# Nanobody variants against ferrous iron transport protein A

The target was bacterial ferrous iron transport protein A: MVLQEKILLKDTVDDLKVKLVKVDAGQMLKARLAAMGLLPGVEFRVINNNHPGPLVIDLKGARIALGRGMAGKIFVKTSDHLKI

The starting nanobody, numbered sequentially along its chain: EVQLQASGGGLVQAGGSLRLSCAASGRTSRLLAMAWFRQAPGKEREFVTAIFWGSGDSSYTDSVKGRFTISRDNAKNTVYLEMNSLKPEDTAVYYCATGPNVSEETIRNEGAYDYWGQGTQVTVSS

Predicted structure:
Amino acid sequence: MVLQEKILLKDTVDDLKVKLVKVDAGQMLKARLAAMGLLPGVEFRVINNNHPGPLVIDLKGARIALGRGMAGKIFVKTSDHLKI
Amino acid sequence: EVQLQASGGGLVQAGGSLRLSCAASGRTSRLLAMAWFRQAPGKEREFVTAIFWGSGDSSYTDSVKGRFTISRDNAKNTVYLEMNSLKPEDTAVYYCATGPNVSEETIRNEGAYDYWGQGTQVTVSS
């Protein structure tokens, strides 16, 4: 059994599958993220986070670039099934 | 399964410098952070520093700030600890540790780390 800690999206690594837990931000940013489909419970994959510049995710086939400031306000949990 | 190999320890005079390395092998793709802890004779193991693999953000215990620098090489699955201005009180076995479930809130807690190296001895003589 693996205990899953919530972590900041900015701290994830490439190719990791994650589930959104919460956004620690004001209502305007939450609404903007929700409009992109980033709601609590949604699963997505980190495509690129090991480089300077925005964090890129794959949300159901759509690639979304998130700034580092925004990635520092999004809490996720990792999924053990990502590396099949 | 992850194996950690710490190296680079030795004997150095006070004011000197050392560079430690910790190389990770095995199933490394889910590891989120690497930390250094140290244990002096007769004392409990204590947090020294840590770095997140993804963000590169780092944390330091107060007594080493400005003297120690942690860095990472993601391509080699290796972290480095540059230790400058060494003091006799830095004498300890230095352990690297890593795991898939480390967060900003738990990065300083040894219990958050699942995999541990065997350690490397650092001895700073006065």

All structures and binding outcomes here came from computational prediction, not from measurement.

## 1. Asp57Glu

We began in the nanobody's CDR2, where Asp57 formed a salt bridge with target Lys10, close to the like-charged Asp11. Asp57Glu was predicted to bind more weakly, and the model found no reliable binding arrangement. The charge was unchanged, so the extra length may have been the problem.

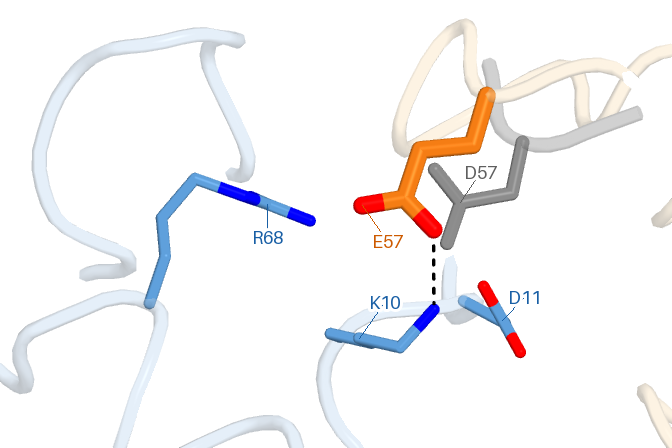
Asp57Glu near target Lys10, Asp11 and Arg68, with the old side chain gray, the new one orange and target residues blue. These views use one predicted model apiece and draw its polar contacts as dashes; a bond that most other predictions lack is treated as absent in the text.

## 2. Phe52Arg

Nearby, Phe52 rested against target Asp11. Phe52Arg was predicted to be damaging and left the pose uncertain. Arginine could in principle pair with aspartate, but the flat ring probably provided a better fit.

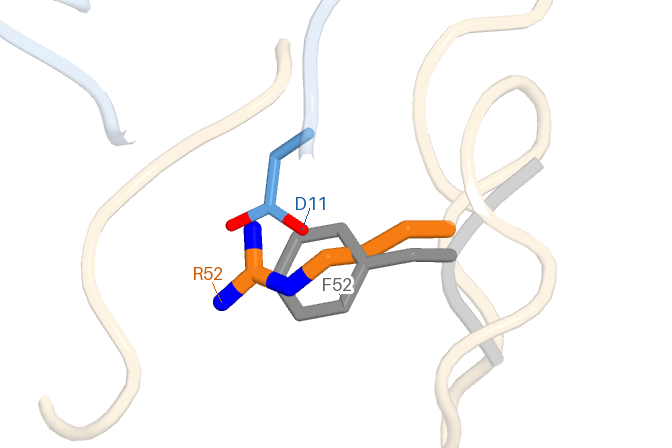
Phe52Arg beside target Asp11.

## 3. Gly54Phe

Gly54, also in CDR2, grazed target residues Lys10 to Val13, Asn49 and Asn50. With Gly54Phe, the nanobody was predicted to bind worse. No dependable pose emerged, perhaps because there was no room for a ring.

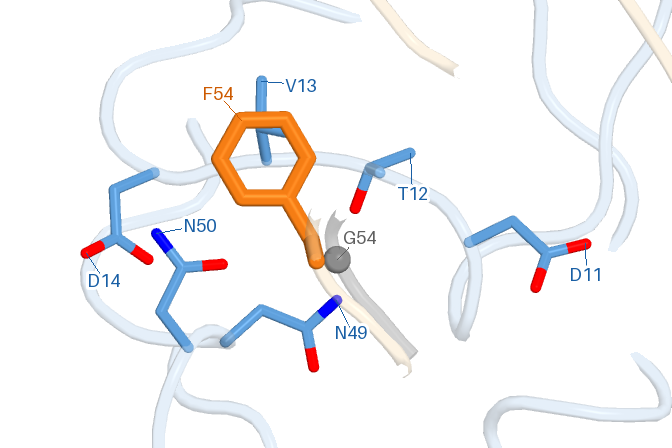
Gly54Phe laid onto the earlier pose, near target Asp11, Val13 and Asn49.

## 4. Gly54Pro

What about proline at that same lightly touching position? Gly54Pro was predicted to be harmful, again without a convincing complex. Proline restricts the backbone and may have prevented a turn that glycine allowed. The starting design remained the current lead.

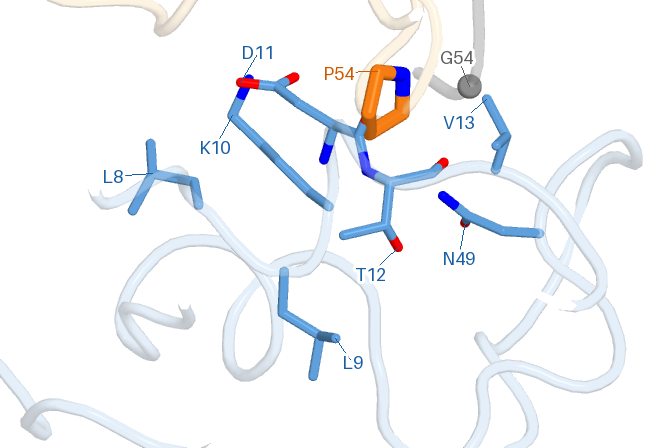
Gly54Pro laid onto the earlier pose, near target Lys10, Asp11 and Asn49.

## 5. Pro100Thr

Over in CDR3, Pro100 had no lasting contact with the target. Pro100Thr was predicted to bind much more tightly and became the current lead.

Threonine made no lasting contact either. But its neighbor Asn101 now lay against target Gln4 and hydrogen-bonded to the Glu5 backbone, while the nanobody's Ser55 gained a backbone hydrogen bond to target His51. Removing proline may have let CDR3 settle into a better shape.

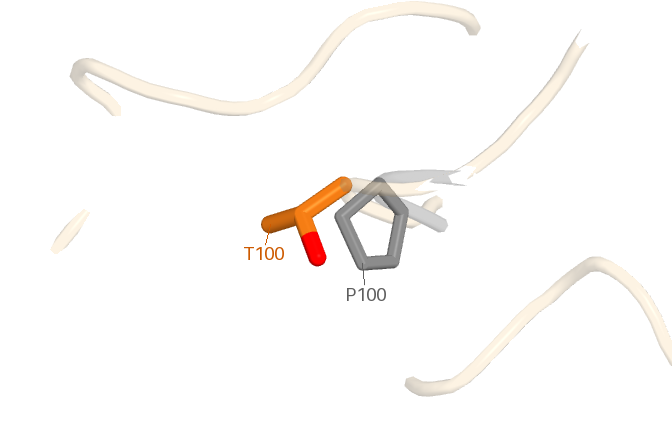
Pro100Thr, with no target residue close enough to draw.

## 6. Asn101Tyr

In the current lead, Asn101 hydrogen-bonded to the backbone of target Leu3 and Glu5 and leaned on Gln4 and Glu5. Asn101Tyr was predicted to be strongly deleterious, with no well-defined pose. A bulky ring presumably could not reproduce the short amide's grip on that backbone.

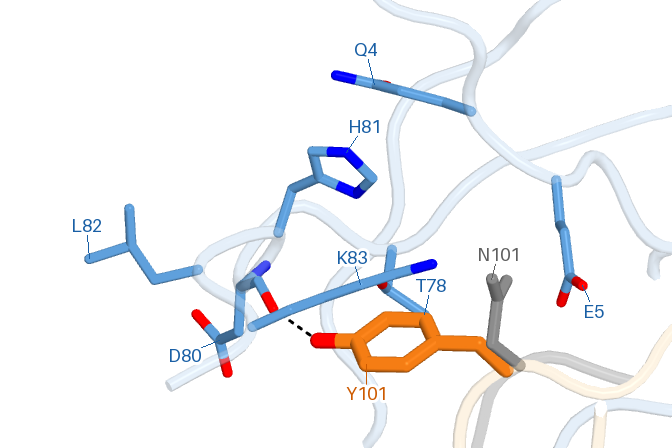
Asn101Tyr near target Gln4, Glu5 and Thr78.

## 7. Arg30Leu, Phe52Pro, Glu104Pro and Thr106Val

Here, four mutations came together. Arg30 in CDR1 had formed a salt bridge with target Asp80, and Phe52 had rested on Asp11. In CDR3, Glu104 had touched Leu8 and paired with Lys10 near Asp11, while Thr106 lay against Glu5.

This variant was predicted to bind far worse and could not be placed reliably. Lost charge pairs or the new prolines might have been responsible, but their effects could not be separated.

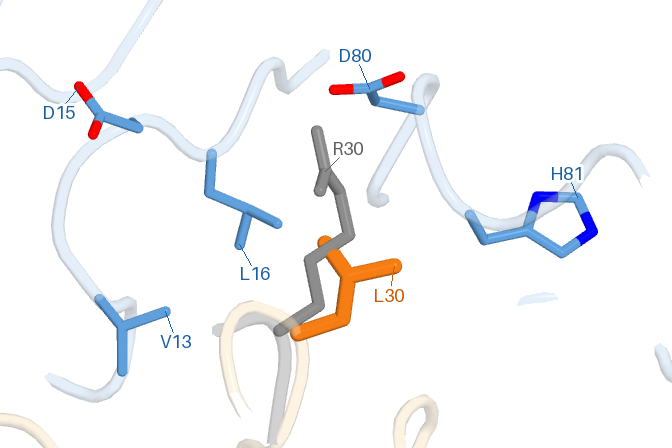
Arg30Leu laid onto the earlier pose, near target Val13, Leu16 and Asp80.

## 8. Gly54His

We returned to Gly54, now skimming target Lys10 to Val13, Asn49 and Arg68. Gly54His was predicted to be very damaging, and the pose became uncertain. A polar ring seemed no easier to accommodate than a nonpolar one.

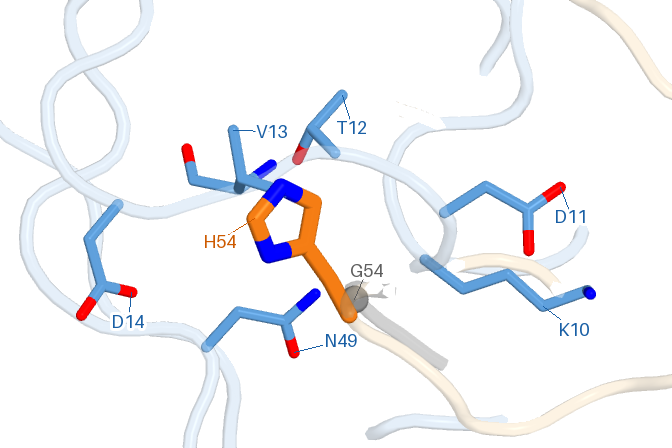
Gly54His laid onto the earlier pose, near target Asp11, Thr12 and Asn49.

## 9. Glu104Arg

Glu104 sat against target Leu8, attracted by Lys10 but close to the like-charged Asp11. Reversing its charge with Glu104Arg was predicted to be beneficial, and this variant became the current lead.

Arginine kept the Leu8 contact and switched partners, forming a salt bridge with Asp11 while sitting near the positive Lys10. Apparently Asp11 was the better partner from here, even though the nanobody's Ser55 lost its bond to His51.

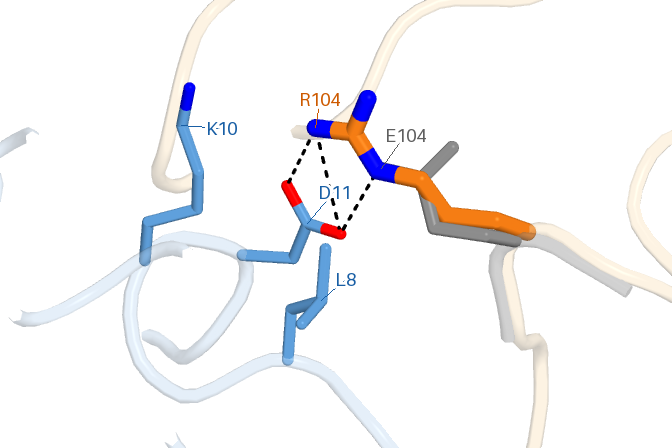
Glu104Arg beside target Leu8, Lys10 and Asp11.

## 10. Val102Ile

Val102 in CDR3 only brushed target Ile7. Val102Ile was predicted to be neutral, so the current lead stayed. Isoleucine's contact was just as faint, which probably explains why. Backbone hydrogen bonds from Gly54 and Ser55 to target His51 appeared without any evident benefit.

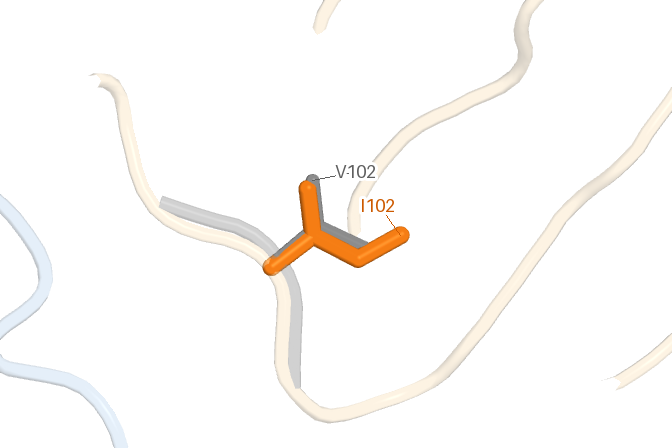
Val102Ile, with no target residue close enough to draw.

## 11. Leu32Arg, Gly54Ala, Ser55Pro and Val102Met

Leu32 in CDR1 nestled against target Ile7 and Val13, while Gly54 and Val102 made only glancing contacts. Ser55 lay against Lys10 and Asp11, hydrogen-bonding backbone to backbone with the former and also bonding to the latter.

Together, the mutations were predicted to be very harmful, leaving no credible pose. Arginine brought charge to a hydrophobic patch, and proline lacks serine's hydroxyl and backbone NH. Either could have mattered, though neither was tested alone.

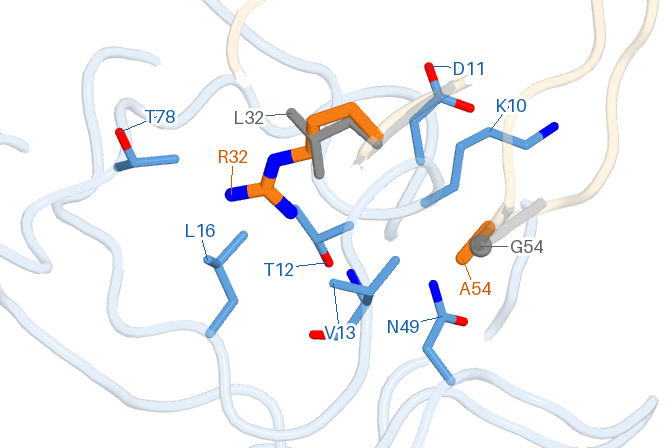
Leu32Arg and Gly54Ala laid onto the earlier pose, near target Asp11, Val13 and Asn49.

## 12. Ser103Phe

Ser103 in CDR3 sat against target Glu5 and hydrogen-bonded to it. Ser103Phe was predicted to bind much more weakly, and the model could not settle on a pose. The likely cost was trading a small hydrogen-bonding group for a large, greasy ring beside a carboxylate.

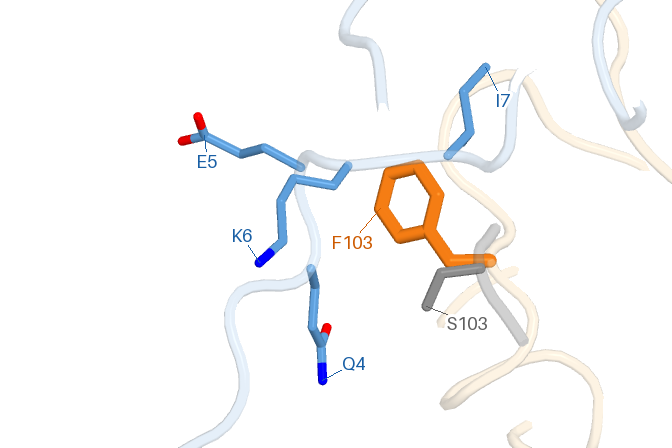
Ser103Phe near target Gln4, Glu5, Lys6 and Ile7.

## 13. Arg104Ser

Next came Arg104, with its Leu8 contact and salt bridge to target Asp11. Arg104Ser was predicted to bind far worse. Serine scarcely reached Leu8 and formed no salt bridge, suggesting that this position needed both length and charge.

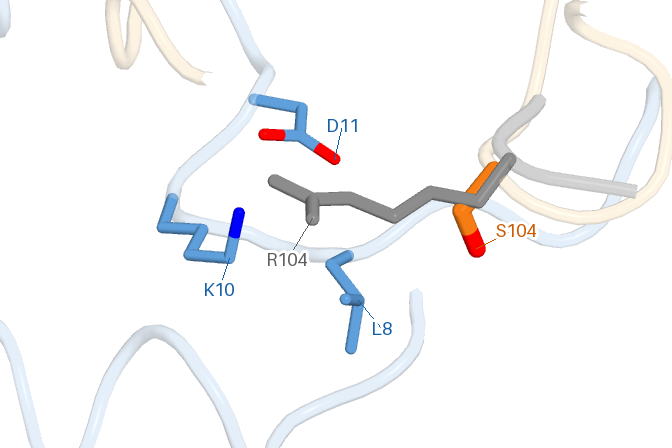
Arg104Ser beside target Leu8, Lys10 and Asp11.

## 14. Arg30Gly, Leu31Met, Trp53Tyr and Asn109Arg

Among these nanobody residues, Arg30 held a salt bridge to target Asp80, Leu31 and Trp53 grazed Val13, and Asn109 had no regular contact. The combination was predicted to be advantageous and became the current lead.

Gly30 gave up the salt bridge and merely brushed Val13 and Leu16. Met31 and Tyr53 still grazed Val13, and Arg109 found no steady partner. Gly54 and Ser55 gained backbone hydrogen bonds to His51, but those had also appeared with the neutral Val102Ile. So the contacts did not clearly explain the gain, and no single mutation could be credited.

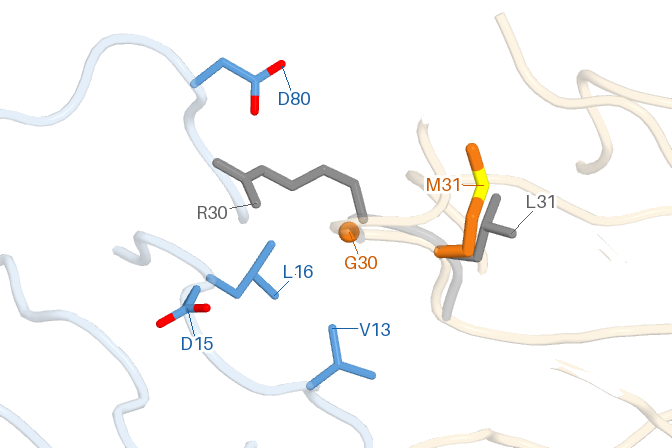
Arg30Gly and Leu31Met near target Val13, Leu16 and Asp80.

## 15. Leu32Met, Gly54Ser, Ser103Ala and Arg104Gln

Before these mutations, Leu32 touched target Ile7 and Val13, Gly54 bonded to His51, Ser103 bonded to Glu5, and Arg104 paired with Asp11. The variant was predicted to be strongly deleterious.

Met32 exchanged Val13 for Asp11, Ser54 bonded to the Thr12 backbone instead, and Ala103 lost the Glu5 bond. Gln104 kept Leu8 but offered Asp11 only a hydrogen bond. Elsewhere, Ser55 lost its bonds to Lys10 and His51, and Asn101 its bond to Leu3. The damage may have been cumulative.

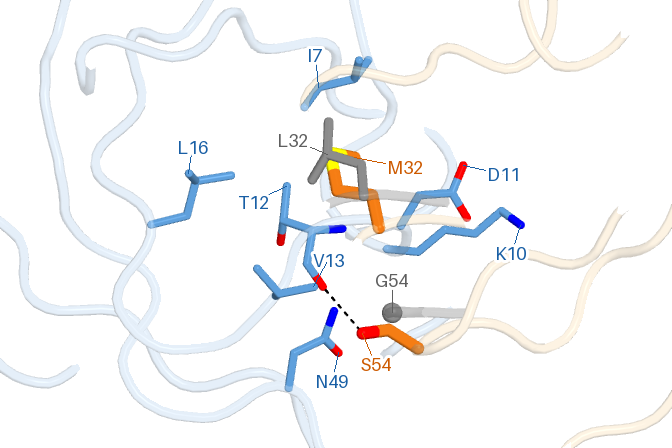
Gly54Ser and Leu32Met near target Ile7, Asp11, Thr12 and Val13.

## 16. Ser55Gly

In the current lead, Ser55 fitted against target Lys10 and Asp11 and hydrogen-bonded to both, as well as to His51. Ser55Gly was predicted to bind much worse, with no trustworthy pose. Losing the hydroxyl and loosening the backbone could each have contributed.

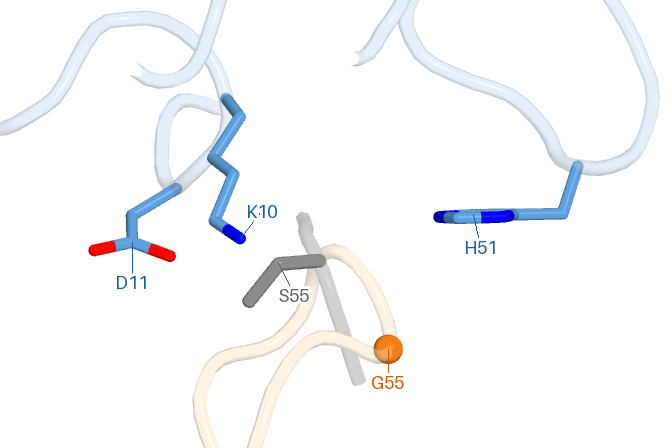
Ser55Gly laid onto the earlier pose, near target Lys10, Asp11 and His51.

## 17. Ser55Thr

Threonine offered a hydroxyl plus a methyl group at that same Lys10, Asp11 and His51 site. Ser55Thr was predicted to be highly damaging and also left the pose unresolved. A hydroxyl alone was apparently insufficient, and the branch may have crowded the site.

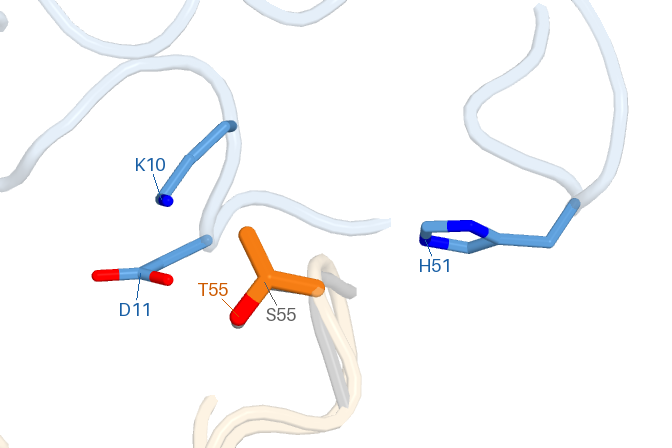
Ser55Thr laid onto the earlier pose, near target Lys10, Asp11 and His51.

## 18. Gly54Gln

Gly54 bonded through its backbone to target His51. Gly54Gln was predicted to bind far more weakly, without a reliable pose. Even a flexible side chain seemed unwelcome, consistent with a need for glycine's small size or backbone freedom.

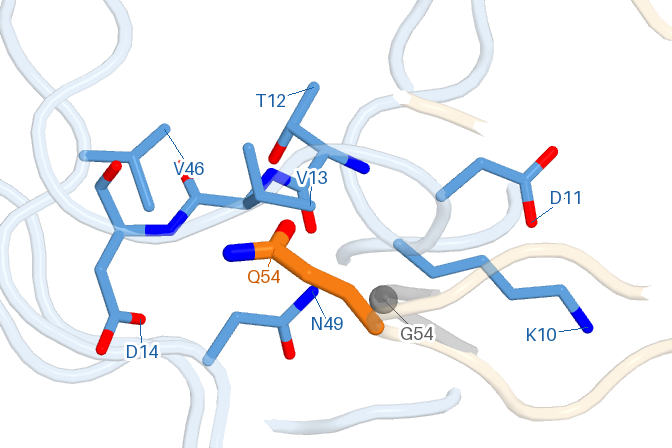
Gly54Gln laid onto the earlier pose, near target Asp11, Val13 and Asn49.

## What this target wanted from a binder

The best design was variant 14, carrying Pro100Thr and Glu104Arg together with Arg30Gly, Leu31Met, Trp53Tyr and Asn109Arg. It was predicted to bind much more tightly than the start, with a confidently modelled interface.

Its sequence: EVQLQASGGGLVQAGGSLRLSCAASGRTSGMLAMAWFRQAPGKEREFVTAIFYGSGDSSYTDSVKGRFTISRDNAKNTVYLEMNSLKPEDTAVYYCATGTNVSRETIRREGAYDYWGQGTQVTVSS

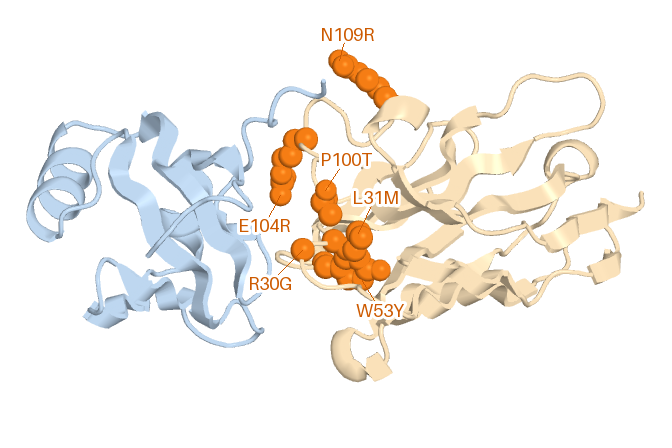
The final complex, with the target pale blue, the nanobody pale orange and side chains that differ from the start as orange spheres.

So what did the predictions favor? Around the target's helical Lys10 and Asp11, they favored the ring of Phe52, the small hydroxyl of Ser55, the short acid Asp57 facing Lys10, and the long, positive Arg104 reaching past Leu8 to Asp11.

Along the target's loop from Leu3 to Glu5, they favored compact polar residues, Asn101 and Ser103, with Thr106 alongside and threonine rather than proline at position 100. Leu32 supplied hydrophobic contact with target Ile7 and Val13, whereas the salt bridge to Asp80 appeared dispensable.

The predictions argued against any side chain tried at position 54, replacing Ser55, lengthening Asp57, putting arginine at 52, adding aromatic bulk at 101 or 103, or shortening Arg104 to serine.